# Mutating an antibody Fv against a Pigmentiphaga DUF1488 protein

The target was a DUF1488 domain-containing protein from an unclassified Pigmentiphaga; the sequence used may represent a single domain.

Target sequence: MPHRLAAGTTPLATRDGVRFTLFHETRGPQVYEVDAQVLRTCFGAPDDRVDHLLTAYLAGQAEIHDVAAGVPGGPHGSVTRLGPEDFAGRQA

The site spanned helices and adjoining loops in three stretches, Q37–D48, A62–V67 and P84–Q91, mixing charged side chains with nonpolar ones. The binder was an antibody Fv.

Starting sequences: VH: QITLKESGPTLVKPTQTLTLTCTVSGFDLSRFGVHWIRQPPGKALEWLGVIWFKGNKHYNAAFMSRLTITKDNSKNQVVLTMNNMDPVDTATYYCARAGASSFYFAYWGQGTLVTVSS VL: DIQMTQSPSSLSASVGDRVTITCKASQDIKNELAWYQQKPGKAPKLLIYDASNRYTGVPDRFSGSGYGTDFTFTISSLQPEDIATYFCQQAYTQPATFGQGTKLEIK

Structure prediction before any mutation:
Amino acid sequence: MPHRLAAGTTPLATRDGVRFTLFHETRGPQVYEVDAQVLRTCFGAPDDRVDHLLTAYLAGQAEIHDVAAGVPGGPHGSVTRLGPEDFAGRQA
Amino acid sequence: QITLKESGPTLVKPTQTLTLTCTVSGFDLSRFGVHWIRQPPGKALEWLGVIWFKGNKHYNAAFMSRLTITKDNSKNQVVLTMNNMDPVDTATYYCARAGASSFYFAYWGQGTLVTVSS
Amino acid sequence: DIQMTQSPSSLSASVGDRVTITCKASQDIKNELAWYQQKPGKAPKLLIYDASNRYTGVPDRFSGSGYGTDFTFTISSLQPEDIATYFCQQAYTQPATFGQGTKLEIK
Repeated sequence: MPHRLAAGTTPLATRDGVRFTLFHETRGPQVYEVDAQVLRTCFGAPDDRVDHLLTAYLAGQAEIHDVAAGVPGGPHGSVTRLGPEDFAGRQA
Repeated sequence: QITLKESGPTLVKPTQTLTLTCTVSGFDLSRFGVHWIRQPPGKALEWLGVIWFKGNKHYNAAFMSRLTITKDNSKNQVVLTMNNMDPVDTATYYCARAGASSFYFAYWGQGTLVTVSS
Repeated sequence: DIQMTQSPSSLSASVGDRVTITCKASQDIKNELAWYQQKPGKAPKLLIYDASNRYTGVPDRFSGSGYGTDFTFTISSLQPEDIATYFCQQAYTQPATFGQGTKLEIK
């Protein structure tokens, strides 16, 4: 699905992950948060320090956004969380 | 039933390039990443790298200058290429799949011993 | 990289004994640690994940505990088929790293 980073927004990193907004042609703006665990295990963050998580997010941004675009959106105003299942695949 | 199987040469001369193929069954490479892990005889396992389901690759820094992992989802194949082999690279090479919610290796191939010698 | 240090390197015990193996991480890895069994000529088999959870099909005599840097793996009553090498592995960051292993033998 076509998407892009929403204009005028900046990713926000906390110790829990990185929050970002994508604009979708059909769904409009959607807020996501990629978990710190994903950034450590899939994108090389060495720990949960905010600057390390942000660096890993920025380095993996294209992949993270492509994954986010494929996840069903939640109710308007909600944050869609991206966990290990979304990146490493499902168990069974 | 989930299976992985490594195939390729068992003897390689120093300086040559190793190419191993992991053939998978029971899951889609478009939905799961595949890891390469090796074990030198009598030594600890060493994680080499991964190709994630979207095709992004992450390599252990110790090997990244010599290592390439590629895949073909339609053929159910993941390919490891390691350049400039040395006798210290003698090991059993495994491909493995982690569990869906973790970085734990729940599914392993039987492994293939690769010997590097003149 | 996170270093995983295992002790002891080898262990000999009798059938029915309680066996304990330890693993220490070079940094805090929370509970993100696995234990594997490996028999000669075979691939490792996942026994424990998240420090204390038994993987599907693993007998109750295998258990694990720990958080942070210090982890323990226990076989409550050793069986003859438990002869193997046991490894810990941290799943906290890439690259995944493994302990050197503990070779377990039956007296």

Binder residues are marked HC (heavy chain) or LC (light chain), and unmarked residues belong to the target. Numbering is sequential along each chain and follows no antibody scheme. All structures and binding effects described here were computed, and none was measured.

## 1. HC N56H and HC S102M

In the starting design, HC N56 in CDR-H2 packed against E63 and hydrogen-bonded to it, while HC S102 in CDR-H3 grazed P84. Predicted affinity increased, and the variant became the parent sequence.

HC H56 still lay against E63 but hydrogen-bonded to D66, and HC M102 only brushed A88. HC F103 gained contact with A88, and the backbones of LC A91 and LC Y92 bonded to T41. Histidine may suit the acidic pair by packing and donating a hydrogen bond at once, though either mutation could have been responsible.

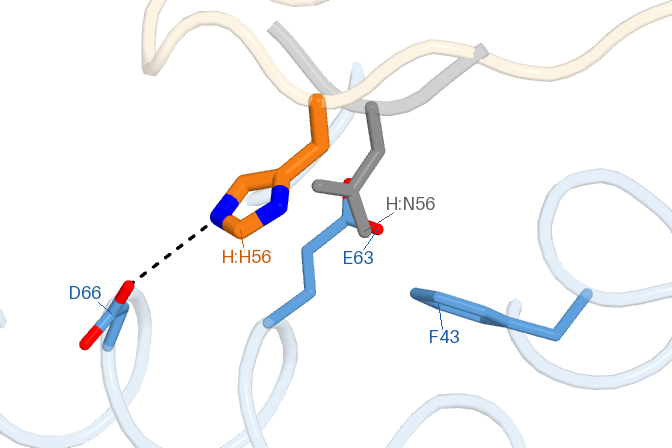
HC N56H beside F43, E63 and D66, with the old side chain gray, the new one orange and target residues blue. Only one of the repeated predictions is pictured each time, with dashes for its possible hydrogen bonds; a bond that most other predictions lack is treated as absent in the text.

## 2. HC F103V and LC Y92F

HC F103 in CDR-H3 sat among Q37, T41, C42, P84, F87 and A88. LC Y92 in CDR-L3 rested on R40 and D47, its backbone bonding to R40 and T41. The variant was predicted to bind more weakly and was dropped.

HC V103 reached only T41, and LC F92 kept its packing but lost the T41 bond. HC M102 picked up C42, P84 and A88, apparently without making up for the missing ring.

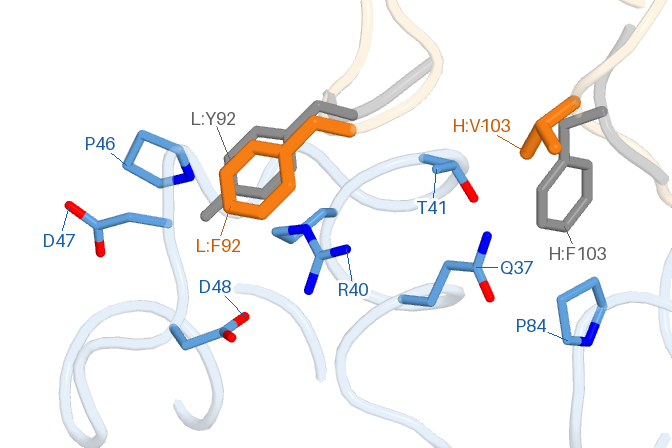
LC Y92F and HC F103V with target Q37, R40, T41, D47 and P84.

## 3. HC G99M and HC M102Y

In CDR-H3, HC G99 had no stable target contact, and HC M102 only skimmed A88. Predicted affinity decreased sharply, so the parent sequence stayed.

The variant could not be placed reliably on the target, leaving no contacts to explain the loss. Added bulk or the loss of glycine's flexibility may have distorted the loop.

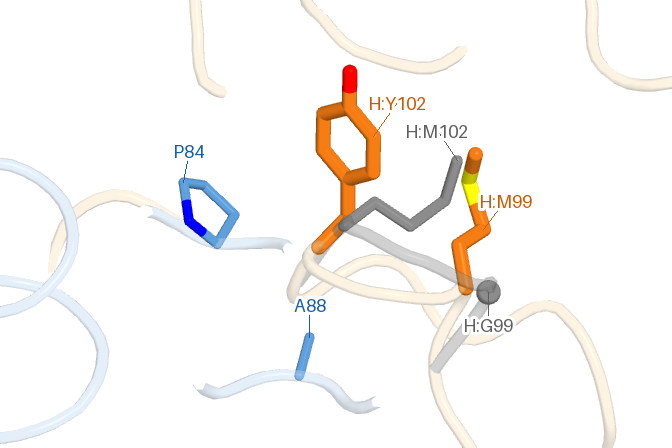
HC G99M and HC M102Y laid onto the parent's pose, with target P84 and A88.

## 4. HC R31E and HC H56K

HC R31 in CDR-H1 touched A92, and HC H56 engaged E63 and D66. This variant was superior by the score, and both mutations were carried forward.

HC E31 packed against R90, forming a salt bridge and a backbone-to-backbone hydrogen bond with it. HC K56 kept the E63 contact without the D66 bond, and HC F53 gained A88 and G89. The charge reversal seemed the likelier contributor, since HC R31 had lain near the similarly positive R90 in the starting design, but it was not tested alone.

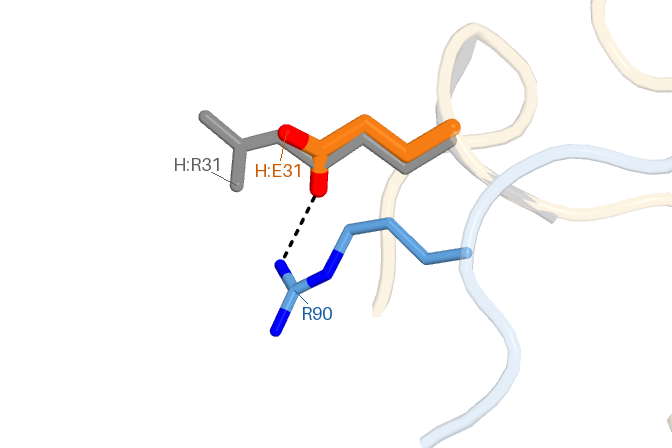
HC R31E with target R90, the old binder laid onto the new pose.

## 5. HC F103S and LC Y92L

In the new parent sequence, HC F103 leaned on T41, while LC Y92 contacted R40 and D47 and bonded to R40 through its backbone. The variant was predicted to bind much more weakly and was discarded.

No dependable bound structure emerged. Removing both aromatic rings plausibly took away too much packing surface.

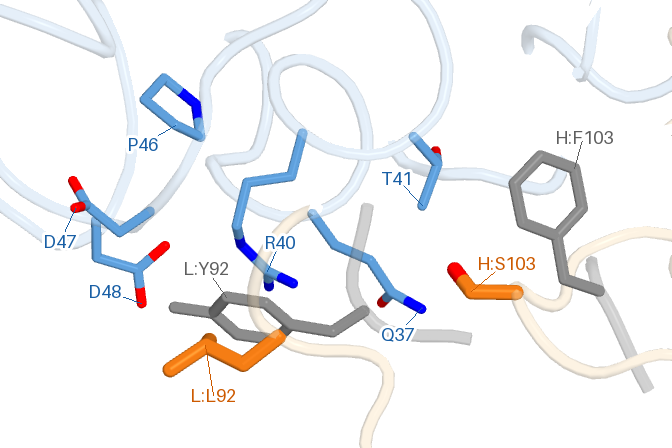
LC Y92L and HC F103S with target Q37, R40, T41 and D47.

## 6. HC G99K and HC S101L

HC G99 lay just within reach of Q91 and A92, as did its CDR-H3 neighbor HC S101 of Q37 and Q91. By the score, the pair was far inferior, and neither mutation was kept.

HC K99 found no stable partner, while HC L101 met P84. HC F53 lost D86, and hydrogen bonds from the HC M102 backbone to Q91 and from LC Q27 to P46 disappeared. Such scattered losses suggested that a bulkier loop shifted the whole fit.

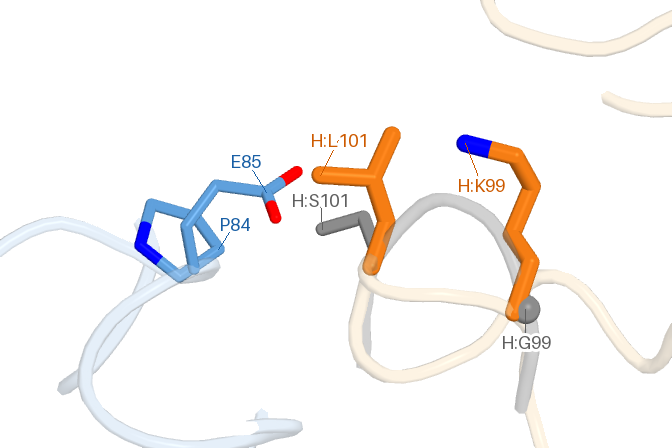
HC S101L and HC G99K with target P84 and E85, the old binder laid onto the new pose.

## 7. HC M102S and LC Q94V

HC M102 contacted T41, P84 and A88, with a backbone bond to Q91. LC Q94 in CDR-L3 touched T41 and shared a backbone hydrogen bond with R40. Predicted affinity was essentially unchanged, and the parent sequence was retained.

HC S102 traded the packing for a side-chain hydrogen bond to Q91. LC V94 stayed on T41 but lost the R40 bond. Either both positions were tolerant or the changes offset each other.

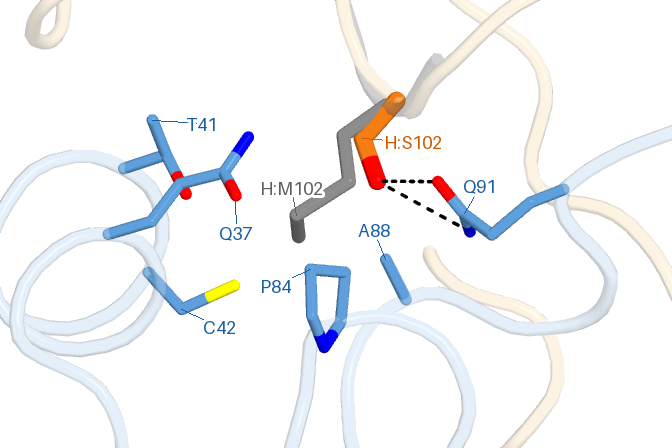
HC M102S with target T41, P84, A88 and Q91.

## 8. HC E31K and HC F103Y

HC E31 held R90 through packing, a salt bridge and a backbone bond, and HC F103 touched T41. A large decrease in predicted affinity ruled the variant out.

HC K31 preserved the backbone bond but placed a positive charge beside R90. HC Y103 remained on T41 and added a hydrogen bond to its backbone. Charge repulsion was therefore the more plausible cause.

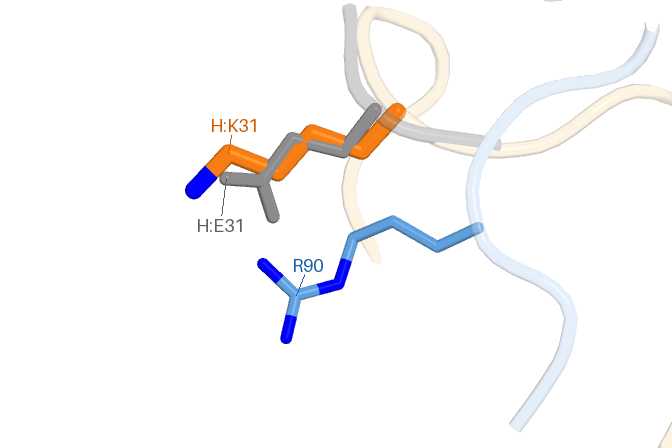
HC E31K with target R90.

## 9. HC F103I and LC Y92V

The ring of HC F103 lay on T41, and that of LC Y92 on R40 and D47. The variant was far inferior by the score and was set aside.

Its placement was too uncertain to interpret. Isoleucine and valine are hydrophobic, but their branched shapes may be poor substitutes for broad, flat rings.

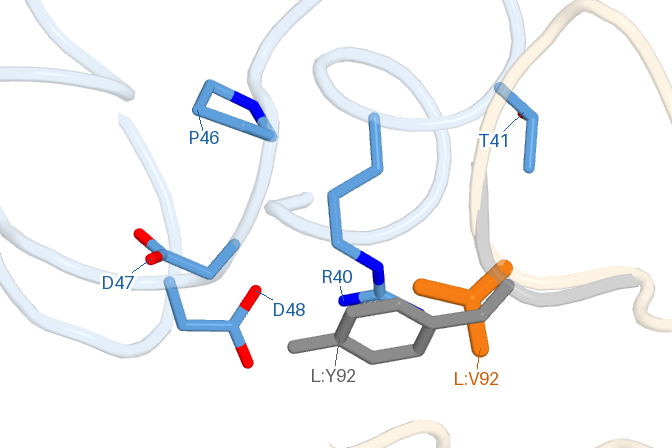
LC Y92V laid onto the parent's pose, with target R40, T41 and D47.

## 10. HC S101G and LC Y92W

HC S101 made glancing contact with Q37 and Q91, while LC Y92 lay against R40 and D47. Predicted affinity decreased steeply, leaving the parent sequence in place.

HC G101 made only faint contacts. LC W92 kept R40 but touched D48 instead of D47, and LC K30 lost its salt bridge to D48. The larger ring may have displaced that lysine, and glycine may also have loosened CDR-H3.

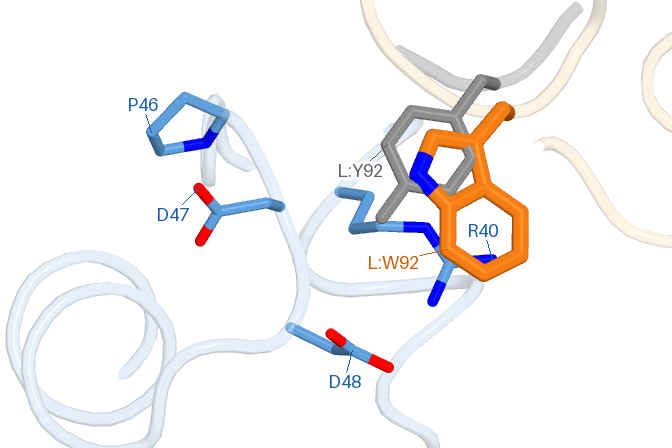
LC Y92W with target R40, P46, D47 and D48.

## 11. HC F32M and HC F53Y

HC F32 in CDR-H1 contacted R90 and A92, and HC F53 in CDR-H2 ran along D86–G89. The variant was predicted to bind far more weakly and was not adopted.

HC Y53 kept its packing and added a hydrogen bond to the D86 backbone. HC M32 touched G89 and R90, but HC E31 lost its packing and salt bridge with R90, and HC M102 its bond to Q91. The HC F32 ring may have helped position its neighbor, although the tyrosine could also have carried a cost.

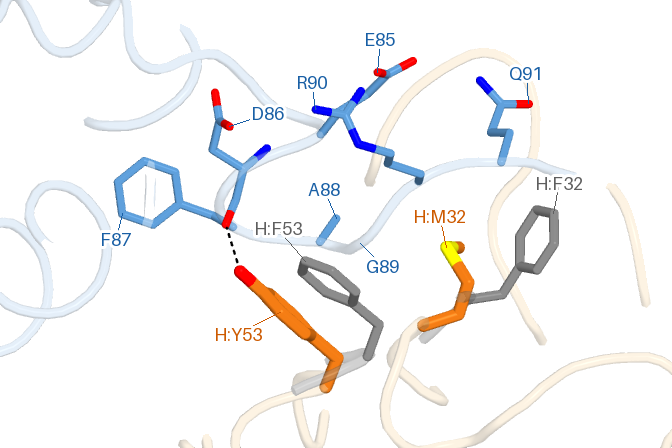
HC F53Y and HC F32M with target D86, F87, A88, G89 and R90.

## 12. HC W52R and HC K56H

In CDR-H2, HC W52 covered C42, F87 and A88, and HC K56 rested on E63. This variant was predicted to bind more tightly and became the parent sequence.

HC R52 packed against C42 and E63, bonding to the C42 backbone and forming a salt bridge with E63. HC H56 contacted A62 and E63 and restored the D66 hydrogen bond. HC K54 gained D66 and HC H58 gained F43, whereas HC E31 lost its salt bridge and HC F53 left A88 and G89. A better polar match to the acidic helix probably outweighed those losses, though the mutations' shares could not be separated.

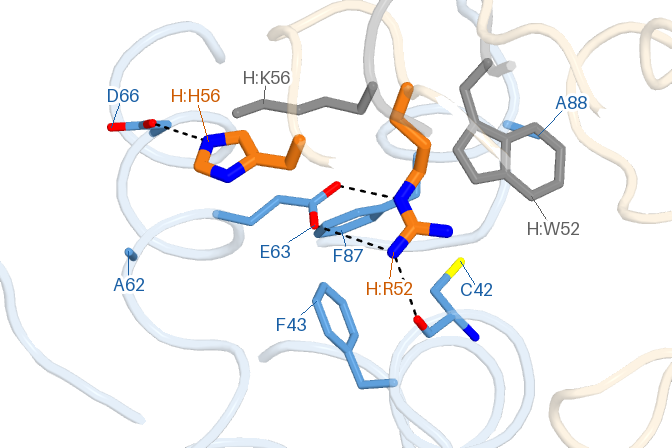
HC W52R and HC K56H with target C42, A62, E63, D66, F87 and A88.

## 13. LC T93S and LC Q94M

In CDR-L3, LC T93 packed against R40 and bonded to the backbones of R40 and A45, while LC Q94 shared a backbone bond with R40. The variant was about level by the score and was not kept.

LC S93 retained only the A45 bond. LC M94 preserved its backbone bond and extended over C42, F43 and G44, perhaps compensating for the serine's looser hold on R40.

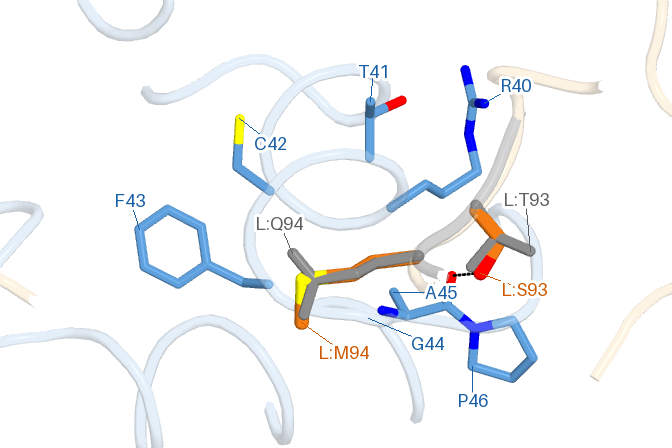
LC Q94M and LC T93S with target R40 through P46.

## 14. HC F103Y and LC A91T

HC F103 now nestled among Q37, T41, C42, P84 and A88, and the backbone of LC A91 in CDR-L3 bonded to T41. Predicted affinity hardly moved, so the parent sequence stood.

HC Y103 contacted C42 and A88 and hydrogen-bonded to the F87 backbone, while LC T91 merely grazed T41. Tyrosine thus appeared acceptable here, supporting HC E31K as the main liability in variant 8.

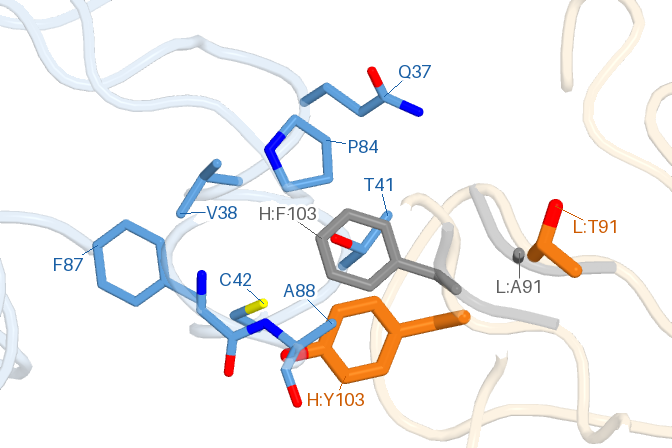
HC F103Y and LC A91T with target T41, C42, F87 and A88.

## 15. HC F103W and LC Y92L

HC F103 bridged the helices bearing T41 and P84, and LC Y92 contacted R40 and D47, with backbone bonds to R40 and T41. The score placed this variant as greatly inferior, and it was dropped.

HC W103 kept Q37, T41 and P84 but lost C42 and A88. LC L92 kept the backbone bonds but lost D47, and LC E32 left Q37. Tryptophan may have been too bulky for its space, leucine too short to reach D47, or both.

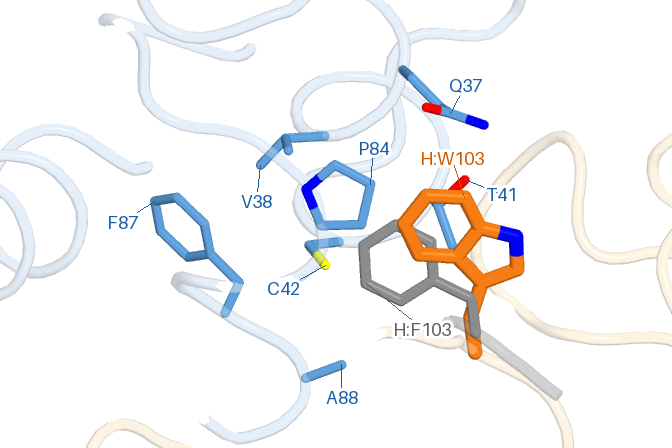
HC F103W with target Q37, T41, C42, P84 and A88.

## 16. HC F53Y and HC H58D

HC F53 touched F87 and R90, and HC H58, also in CDR-H2, lay on F43 and hydrogen-bonded to E63. Predicted affinity decreased, and neither mutation was retained.

HC Y53 again bonded to the D86 backbone, packing along D86, F87 and G89. HC D58 only brushed C42, and HC R52 lost its bond to that residue. A short, negative side chain near E63 was a likely mismatch, though HC F53Y had also appeared in the unfavorable variant 11.

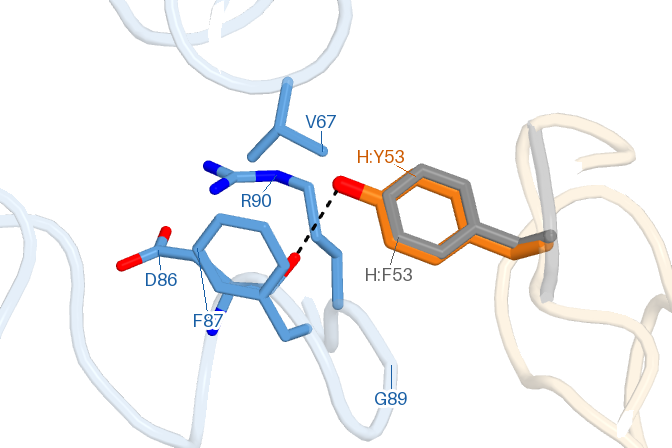
HC F53Y with target V67, D86, F87, G89 and R90.

## 17. HC H56N and LC Q94M

HC H56 contacted A62 and E63 and bonded to D66, while the LC Q94 backbone bonded to R40. Predicted to bind much more weakly, the variant was rejected.

HC N56 bonded to E63 instead of D66, and LC M94 touched C42 but lost the R40 bond. HC H58 switched its hydrogen bond from E63 to the C42 backbone, HC R52 lost its own bond there, and HC K54 left D66. Because LC Q94M was tolerated in variant 13, the asparagine probably unsettled this network.

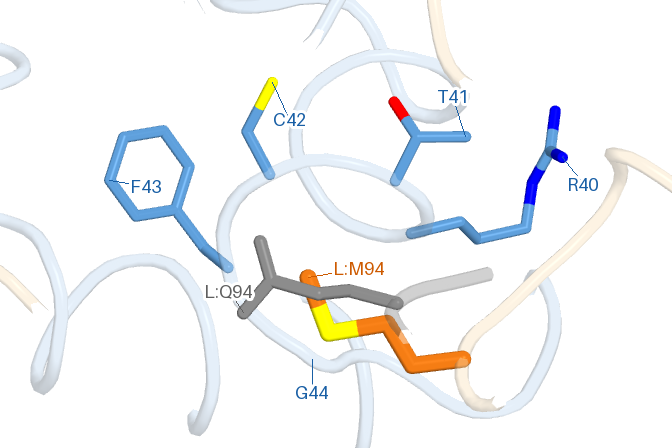
LC Q94M with target R40 through G44.

## 18. HC H58Y and LC Y92R

HC H58 engaged F43 and E63, and LC Y92 packed against R40 and D47. The variant was inferior by the score and did not replace the parent sequence.

HC Y58 reproduced the histidine's contacts. LC R92 formed a salt bridge with D48, but LC K30 lost its own, and the arginine left D47 and brought its charge close to R40. That exchange seemed the likelier source of the loss.

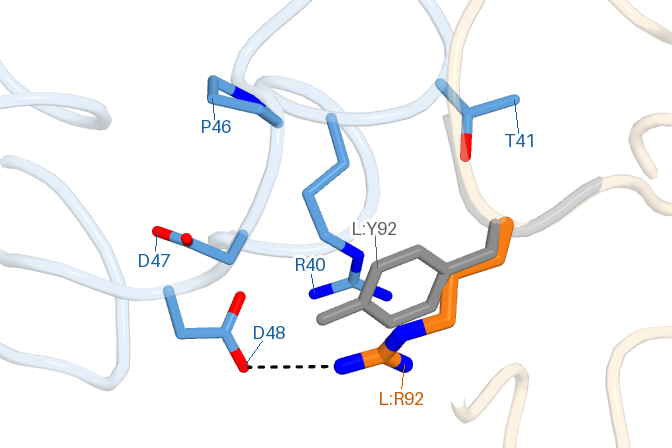
LC Y92R with target R40, T41, P46, D47 and D48.

## The best design and what the predictions favor

Variant 12 was the best overall and was far superior to the starting design by the score. It carried HC R31E, HC W52R, HC N56H and HC S102M, with the light chain unchanged, and its interface was predicted with confidence.

Final sequences: VH: QITLKESGPTLVKPTQTLTLTCTVSGFDLSEFGVHWIRQPPGKALEWLGVIRFKGHKHYNAAFMSRLTITKDNSKNQVVLTMNNMDPVDTATYYCARAGASMFYFAYWGQGTLVTVSS VL: DIQMTQSPSSLSASVGDRVTITCKASQDIKNELAWYQQKPGKAPKLLIYDASNRYTGVPDRFSGSGYGTDFTFTISSLQPEDIATYFCQQAYTQPATFGQGTKLEIK

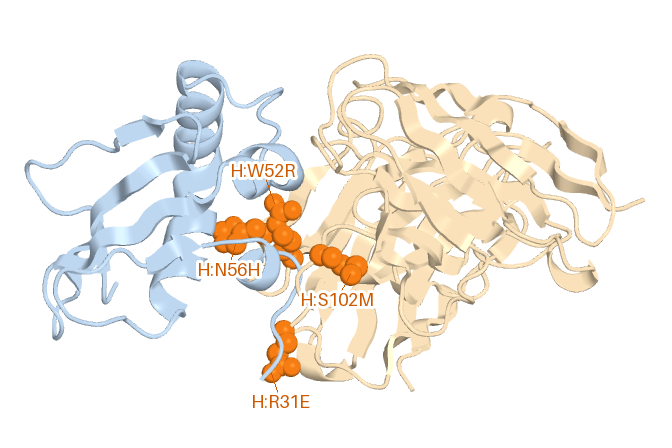
The final complex, with the target pale blue, the binder pale orange and side chains that differ from the start as orange spheres.

Mutations always came in pairs, so preferences at single positions remain inferences. Opposite E63 and D66, the predictions favored positive or hydrogen-donating side chains: arginine at HC 52 and histidines at HC 56 and HC 58. Beside R90 they favored glutamate at HC 31, possibly to avoid repulsion, since the final design kept only its backbone bond.

Between the T41 and P84 helices, they favored phenylalanine at HC 103, with tyrosine tolerated. Around R40, they favored tyrosine at LC 92, supported by CDR-L3 backbone bonds and salt bridges from LC E32 to R40 and LC K30 to D48. HC 102, LC 91, LC 93 and LC 94 each accepted some change.

The predictions argued against positive charge at HC 31 or LC 92, asparagine at HC 56, aspartate at HC 58, and nonaromatic residues or tryptophan at HC 103 or LC 92. More tentatively, they favored keeping HC G99 small and leaving HC F32, HC F53 and HC S101 as they were.